User: The target is a DUF2092 domain-containing protein from Caulobacter: MSVLRKILAGSIALPLAIGLGAAAHAQAKAAPATKPDADALAALNKMGAALRALTAFTITADVTTEQVLENGQKLQYGGDVRIEAQRPGAFKISTKSERQEREIYYDGKSLTVFAPTIGYYASVPAPSTIGATLDYVSDKYGVEVPLADLFSLGVDPALTAKIQSGFDVGPATVDGKKCEHYAFRQKEADWQVWISSDGPALPCKMVVTTTQDPAQPQYTAVMKWESSAPPQAAYTFNPPANAHRITLADAKTGSAK

The starting nanobody, numbered sequentially, is: DVQLVESGGGLVQPGGSLRLSCAASGRTFDILIIGWFRQAPGKEREFIGAIILVLNVYYYALSEKGRFTISRDNSKNTLYLQMNSLRPEDTAVYYCAALAPSPRNPSSLETYWGQGTLVTVSS

The two are predicted to dock like this:
């Protein structure tokens, strides 16, 4: 499973619908994109190195997601994501939209998903590192973490190995910040990243397009980075008095035995 | 409002399989939990399992059967119940239910029920 698919948490795998460009003439065909441009790959590697250099970080992101209805109509949802993380083994991720809230806590031993609006939570034992935990809960429970690729980029070389094409789009301003815009294609998704031109090469913005779906739904995140480290207590889940604990079901069997 | 319509019930032999569907309509974007219940003749309604949508978490009643699987198709607003290795004691009306905010008081939650679909497992 592609690491980029994890950014599309909440999307169901959809039938592939790929239109090839005008392949009948050499002038109409896309450049033979058997590999991405060297400068685009170098930019990703520099961003990965900048992300790995962060031992603790806080991100706030304005996000939009799209849901495709059966009749093909797309609905856009806005929301906010806050990520507080400490390598190698802690994070808290809060997602708020108009109608729903979700919190995910990981303290190096356990991962907890909590829905404040309805008061349900589930906790499972988890591996000792962020990357292993994200893979484990996705594979076993179907729990998808927003912006999970930010934790794996520069650690998992398989991410860049799947890129079929990539290029520099040019300079851009994102929320007043100078960034360089890159575009990439892989089998199941197109994606774009804006990487800060000033200071550390951290991402400013990301867009992921699910190309398998004819409606090509998109996920967009505009990110702000904060230098302060959260206190260690931020990663501990303390259930509210009226919260109900439930058991996570194995995603492959759908049964809680 | 929230409307749920079950389908796929019917007569099945012991050991057989059946897939039930629940089509959701109306305020489907407000649904927080959606799941399956059943009620056998003369018995209380029994919880089978549900999805907590905001968490993408599936959970099931404590049952040693392992024969029932819940799945969904968000593009069709449809919840499924796959039932395998059916037994005569699985004969019941099967209900889809959804938990969503009340339209009159959005800070309170309300349960919406489908009409039910009858499953008969004949010996």
């Amino acid at each position: 499973m592609s690491v980029l698919r994890k950014i599309l948490a909440g999307s169901i795998a959809l039938p592939l619908a790929i239109g090839l460009g005008a392949a009948a003439h050499a002038q109409a065909k896309a450049a033979p994109a058997t590999k991405p441009d060297a400068d685009a790959l170098a930019a990703l590697n520099k961003m990965g190195a900048a992300l790995r250099a962060l031992t603790a970080f806080t991100i706030t992101a304005d996000v939009t997601t799209e849901q495709v209805l059966e009749n093909g109509q797309k609905l856009q949802y806005g929301g906010d994501v806050r990520i507080e993380a400490q390598r190698p083994g802690a994070f808290k991720i809060s997602t708020k939209s108009e109608r729903q809230e979700r919190e995910i806590y990981y303290d190096g031993k356990s991962l907890t998903v909590f829905a404040p609006t309805i008061g349900y939570y589930a906790s499972v034992p988890a591996p000792s590192t962020i990357g292993a935990t994200l893979d484990y809960v996705s594979d076993k429970y179907g729990v998808e973490v927003p912006l999970a690729d930010l934790f794996s980029l520069g650690v998992d070389p398989a991410l860049t190995a799947k890129i079929q094409s990539g290029f520099d789009v040019g300079p851009a301003t994102v929320d007043g910040k100078k960034c360089e815009h890159y575009a990439f294609r892989q089998k199941e998704a197109d994606w774009q990243v804006w990487i800060s031109s000033d200071g550390p090469a951290l991402p400013c913005k990301m867009v992921v397009t699910t190309t398998q779906d004819p409606a090509q739904p998109q996920y967009t995140a505009v990110m702000k980075w904060e230098s302060s480290a959260p206190p260690q207590a931020a990663y501990t889940f303390n259930p509210p008095a009226n919260a109900h604990r439930i058991t996570l079901a194995d995603a492959k069997t759908g049964s809680a035995k | 409002d929230v409307q749920l319509v079950e389908s796929g019930g019917g007569l099945v032999q012991p050991g057989g399989s059946l897939r039930l569907s629940c089509a959701a309509s109306g305020r489907t974007f407000d649904i927080l939990i959606i799941g399956w219940f059943r009620q056998a003749p003369g018995k209380e309604r029994e919880f089978i399992g549900a999805i907590i949508l905001v968490l993408n978490v599936y959970y099931y009643a404590l049952s040693e059967k392992g024969r029932f699987t819940i799945s969904r198709d968000n593009s069709k607003n449809t919840l499924y119940l796959q039932m395998n290795s059916l037994r005569p004691e699985d004969t019941a009306v099967y209900y889809c239910a959804a938990l969503a905010p009340s339209p009159r008081n959005p800070s309170s939650l309300e349960t919406y029920w489908g009409q039910g679909t009858l499953v008969t497992v004949s010996s």

Model: All structures and binding outcomes here are computed, and none has been measured.

User: The first step is Ile33Ser/Leu53Trp. Binder Ile33, in CDR1, rests against target Ile118 and Tyr120, while Leu53, in CDR2, has no lasting contact. Is this a help, a hindrance, or neither?

Model: A predicted hindrance, so the starting design remains the baseline. The variant cannot be placed reliably on the target. Small, polar serine may give up hydrophobic packing, though the tryptophan could also be responsible.

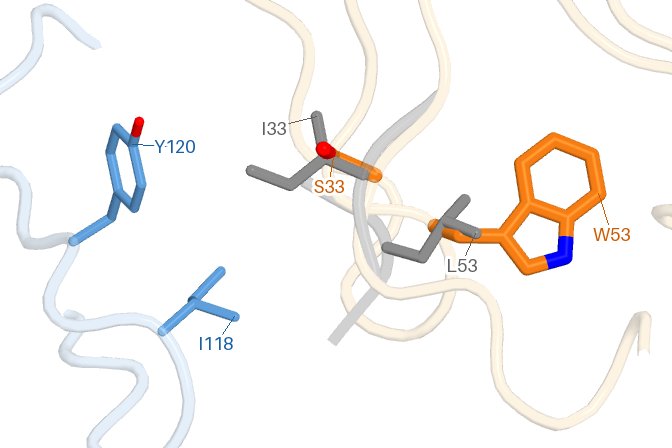
Ile33Ser/Leu53Trp is overlaid on the earlier pose, with old side chains gray, new ones orange, and target Ile118 and Tyr120 blue. Only one of the repeated predictions is pictured each time, with dashes for its possible hydrogen bonds; the text counts only contacts that most of the models share.

User: Binder Phe29 touches target Tyr77, and binder Leu55 sits against target Arg102, Val113, Phe114 and Ala115. Does Phe29Met/Leu55Trp improve on the baseline?

Model: No, predicted binding declines, and no dependable pose emerges. Tryptophan may be too bulky for that patch, or methionine may replace the aromatic contact poorly.

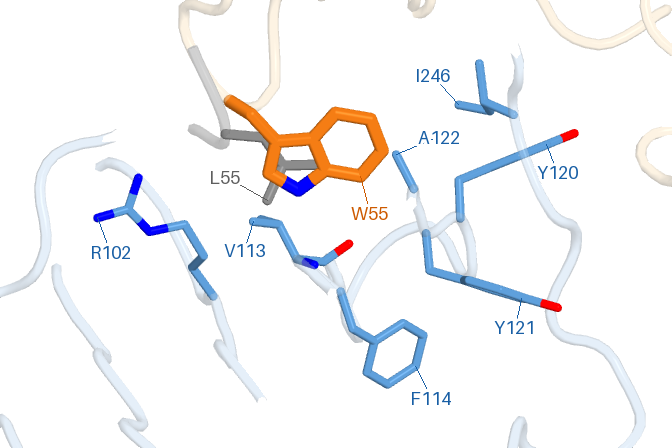
Leu55Trp is shown with target Arg102, Val113 and Phe114.

User: How does Ile33Leu/Val54His fare? Binder Ile33 meets target Ile118 and Tyr120, and binder Val54 meets target Gln100.

Model: It fares worse in the prediction, with no clear placement. Leucine keeps the hydrophobicity but moves the branch, while histidine adds a polar ring. Either could spoil the fit.

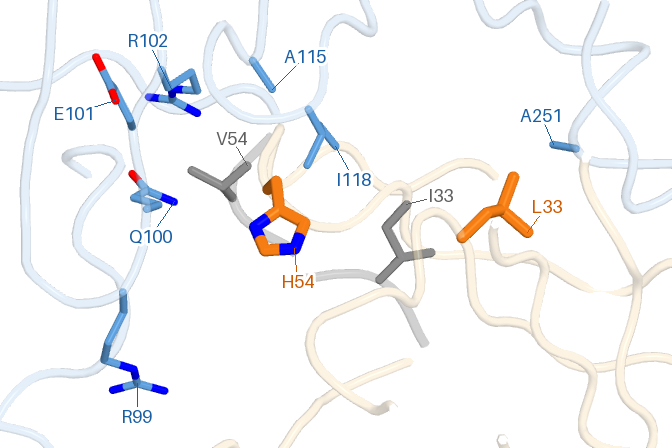
Ile33Leu/Val54His appears with target Gln100, Arg102 and Ile118.

User: Binder Ile31 grazes target Gln100, Leu109 in CDR3 grazes target Ile118, and binder Leu55 covers the target's Val113 patch. True or false: Ile31Asp/Leu55Lys/Leu109Phe weakens binding.

Model: True, it is predicted to weaken, and the pose is uncertain. Burying lysine's charge beside target Arg102 is a plausible cost, but the other swaps may contribute.

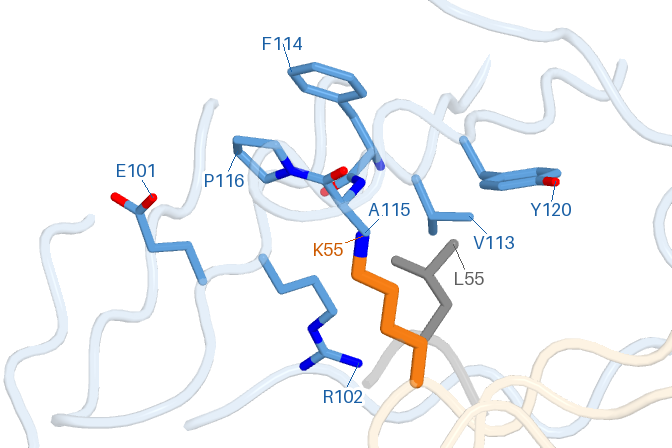
Leu55Lys is overlaid on the earlier pose near target Arg102, Val113 and Ala115.

User: Binder Asp30 forms a salt bridge with target Arg99, binder Asn56 hydrogen-bonds to the target's Gly142 backbone, and binder Val57 touches target Leu248. Does Asp30Thr/Asn56Leu/Val57Ile raise, lower or preserve binding?

Model: It lowers predicted binding and leaves no trustworthy pose. Threonine lacks the charge and leucine the hydrogen-bonding side chain, so lost polar contacts may matter, as may the larger isoleucine.

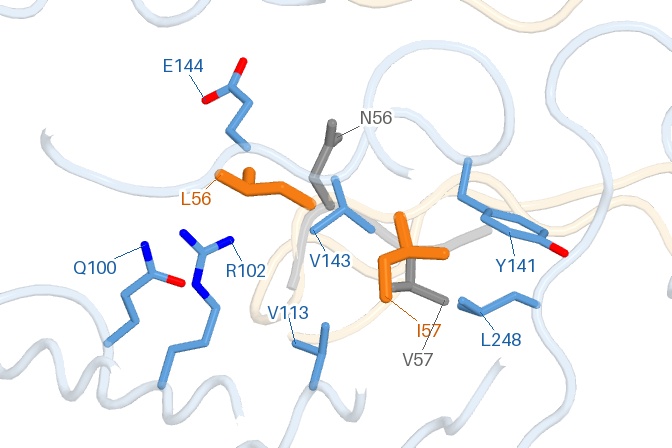
Asn56Leu/Val57Ile is shown with target Tyr141, Val143 and Leu248.

User: Binder Leu32 lies against target Gln100 and Ile118, and binder Val57 against target Leu248. Does Leu32Asp/Val57Tyr improve or worsen binding?

Model: It worsens computed binding, with no settled placement. A charge next to target Ile118 or a large ring next to target Leu248 could each be unfavorable.

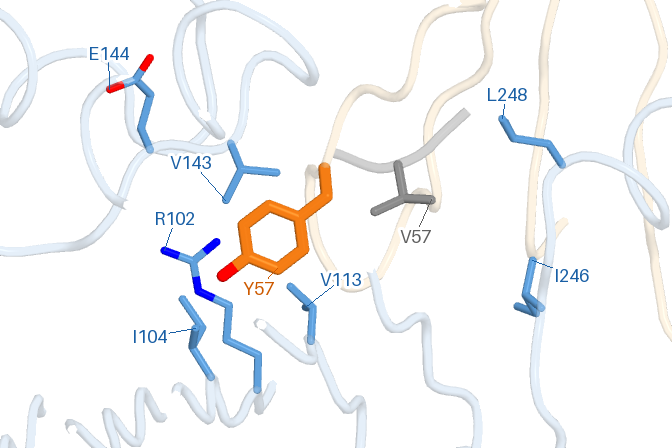
Val57Tyr appears with target Val143, Ile246 and Leu248.

User: Ser107 and Ser108, in CDR3, make no consistent target contact. What is your verdict on Ser107Thr/Ser108Ala?

Model: Neither help nor hindrance is predicted, so the baseline stays. The pose shifts, but neither new residue engages the target, which probably explains the similar result.

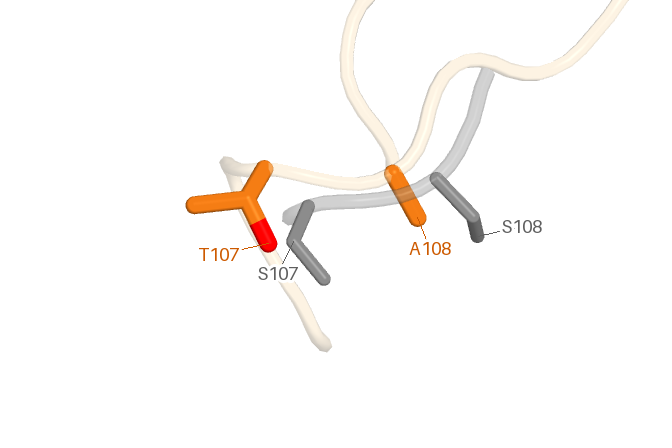
Ser107Thr/Ser108Ala is shown with no target residue near enough to draw.

User: Tyr58, in CDR2, only brushes target Thr247 and Ala249. Does Tyr58Ala improve on the baseline?

Model: Yes, predicted binding improves, and this becomes the baseline. Binder Ala58 makes a backbone-to-backbone hydrogen bond with target Ala249. The pose shifts, and binder Leu55 loses contact with target Phe114. Since the new bond uses no side-chain atoms, removing the ring probably lets the two backbones approach.

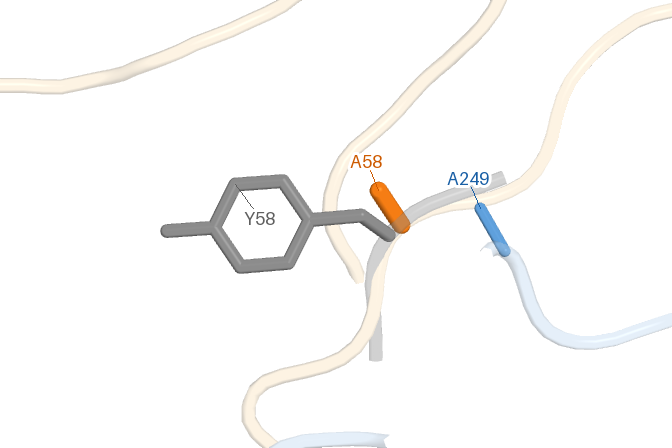
Tyr58Ala is shown beside target Ala249.

User: Binder Val57 still leans on target Leu248. How does Val57Ile fare by itself?

Model: It fares far worse in the prediction, with no credible pose. Isoleucine adds only one carbon, which suggests very little spare room here. That would fit the earlier losses involving isoleucine and tyrosine at this position.

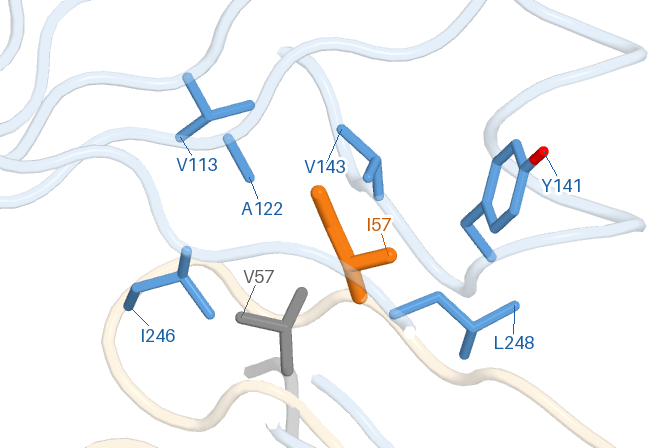
Val57Ile appears with target Val143, Ile246 and Leu248.

User: Binder Phe29 now touches target Arg99, binder Leu55 meets target Arg102, Val113 and Ala115, and binder Asn56 bonds to target Gly142. True or false: Phe29Tyr/Leu55Trp/Asn56Tyr weakens binding.

Model: True, it is expected to be much weaker, and its placement is unresolved. Adjacent large rings may crowd CDR2. Tryptophan at 55 again accompanies a loss, though neither step isolates it.

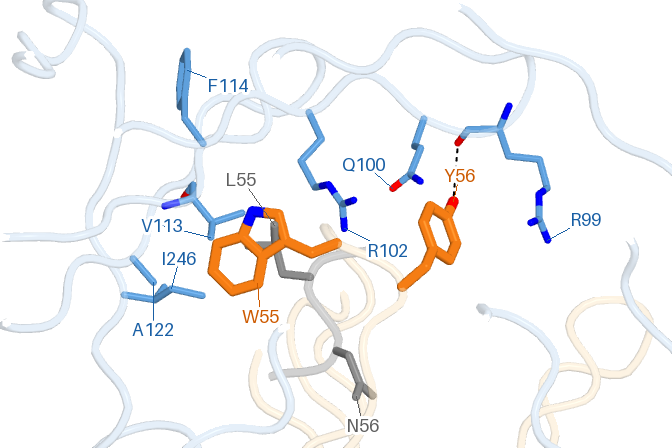
Leu55Trp/Asn56Tyr is shown with target Arg102, Val113 and Phe114.

User: Phe29Arg changes only the binder ring lying against target Arg99. Does it raise, lower or preserve binding?

Model: It lowers modelled binding. There is no reliable pose to inspect, but trading a packing ring for a positive charge near target Arg99 could cause repulsion.

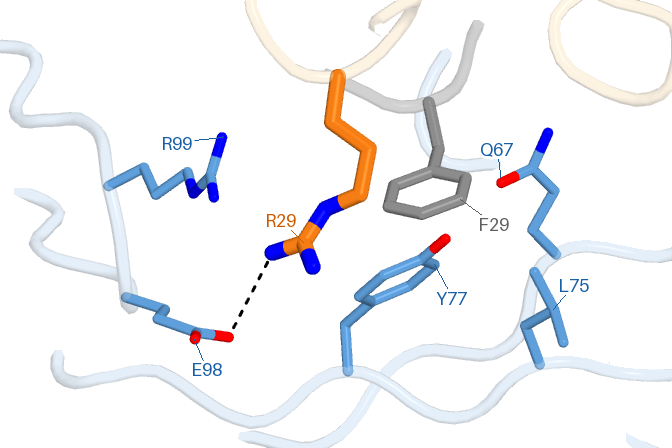
Phe29Arg appears with target Leu75, Tyr77 and Arg99.

User: Binder Ala58 holds the backbone bond to target Ala249. Does Ala58Asn improve or worsen binding?

Model: It worsens predicted binding greatly, and no convincing pose remains. Asparagine has the same backbone atoms, so its larger, polar side chain probably hinders the close approach. Alanine outperforms both it and tyrosine.

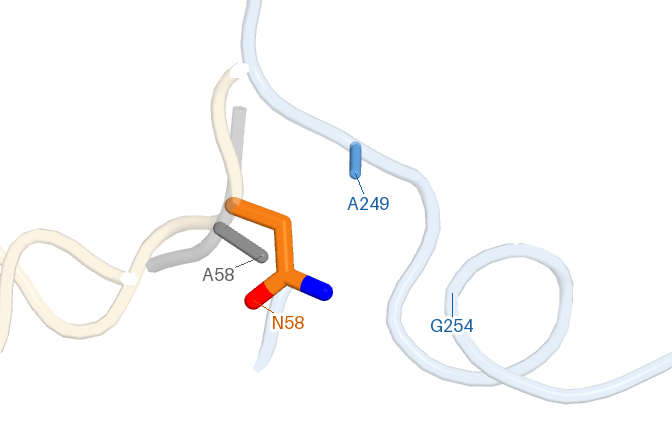
Ala58Asn is shown with target Ala249 and Gly254.

User: Binder Val54 touches target Gln100, and binder Leu55 touches target Arg102, Val113 and Ala115. Is Val54Leu/Leu55Val a help, a hindrance, or neither?

Model: Neither, by prediction, so the baseline keeps only Tyr58Ala. The pose is different, however. Binder Leu54 meets target Arg102, Val113, Tyr120, Tyr121 and Ala122, while binder Val55 meets target Val113, Ala122 and Val124. The new leucine seems to take over part of the old one's role, which may offset the smaller side chain at 55.

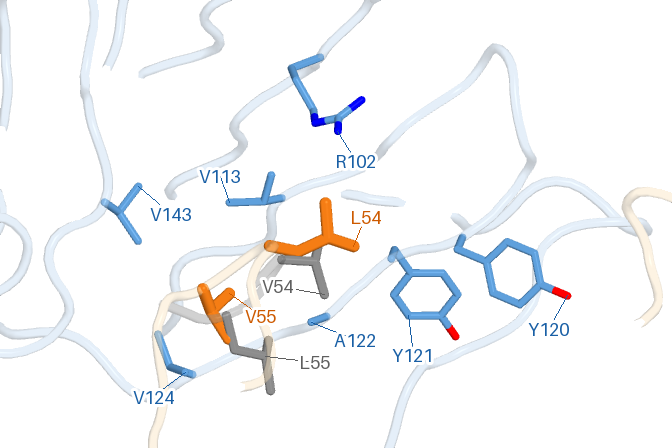
Val54Leu/Leu55Val is shown near target Arg102, Val113 and Ala122, with the old binder overlaid on the new pose.

User: Thr28 in CDR1 and Pro101 in CDR3 both lack a stable target contact. Does Thr28Gln/Pro101Arg improve on the baseline?

Model: Yes, computed binding improves, and both swaps are carried forward. Binder Gln28 hydrogen-bonds to target Glu70, and binder Arg101 to target Thr117. As the pose shifts, binder Phe29 moves from target Arg99 to Leu75, and binder Arg27 comes near the like-charged target Arg99. Longer polar side chains apparently reach new partners, but neither swap can take the credit alone.

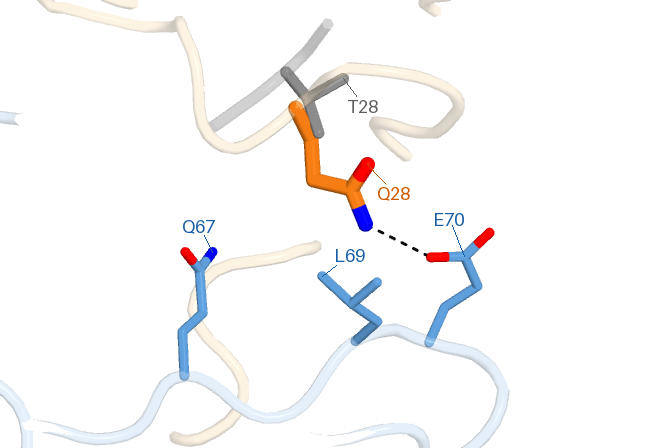
Thr28Gln appears with target Gln67, Leu69 and Glu70.

User: Binder Gln28 bonds to target Glu70, binder Ile52 touches target Tyr120, and binder Leu55 meets target Arg102, Val113 and Ala115. How does Gln28Thr/Ile52Leu/Leu55Phe fare?

Model: It fares better in the prediction and becomes the baseline. Binder Phe55 keeps leucine's partners and adds target Ile104 and Phe114, while binder Leu52 settles against target Ala115 and Ile118. In the shifted pose, binder Val54 gains contact with target Arg102, but binder positions 28 and 56 lose their hydrogen bonds. Broader hydrophobic packing probably outweighs those losses, though the swaps' separate effects are unknown.

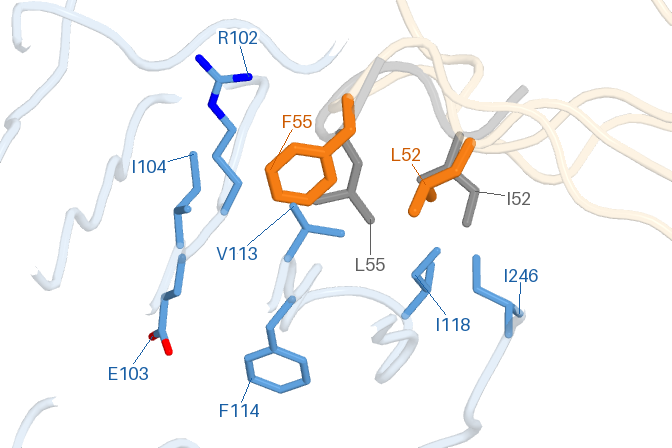
Ile52Leu/Leu55Phe is shown with target Arg102, Ile104, Val113, Phe114 and Ile118.

User: Which design is best overall?

Model: The one carrying Ile52Leu/Leu55Phe/Tyr58Ala/Pro101Arg: DVQLVESGGGLVQPGGSLRLSCAASGRTFDILIIGWFRQAPGKEREFIGAILLVFNVAYYALSEKGRFTISRDNSKNTLYLQMNSLRPEDTAVYYCAALARSPRNPSSLETYWGQGTLVTVSS

It is predicted to bind far better than the start, with moderate confidence in the modelled interface.

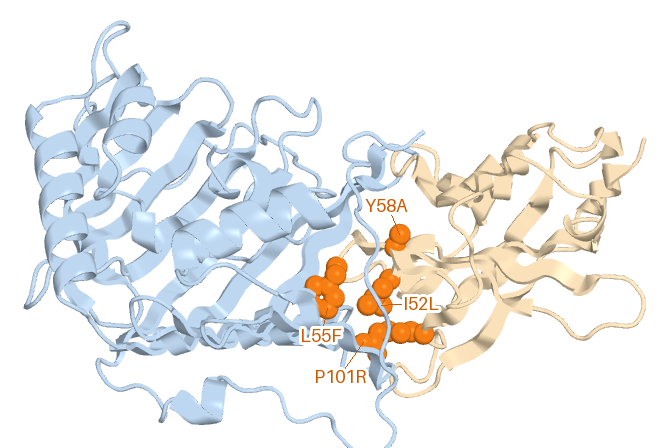
The final complex shows the target in pale blue and the binder in pale orange, with changed side chains as orange spheres.

User: What does this target want from a binder?

Model: The predictions favor a closely fitted, hydrophobic CDR2. That means phenylalanine at 55 on the target's Ile104, Val113 and Phe114 patch, together with leucine at 52, valine at 57 against target Leu248, and a small residue at 58 for backbone bonding to target Ala249. The evidence is clearest at 57 and 58, where single swaps isolate the effects.

Around that core, the favored design keeps binder Leu32 and Ile33 on target Ile118, binder Phe29 on target Leu75, and binder Asp30 paired with target Arg99, while binder Arg101 reaches target Thr117.

The predictions argue against enlarging binder positions 57 or 58, or placing arginine at 29. Less certainly, because those swaps come in groups, they also disfavor tryptophan or lysine at 55 and polar replacements at 32 or 33.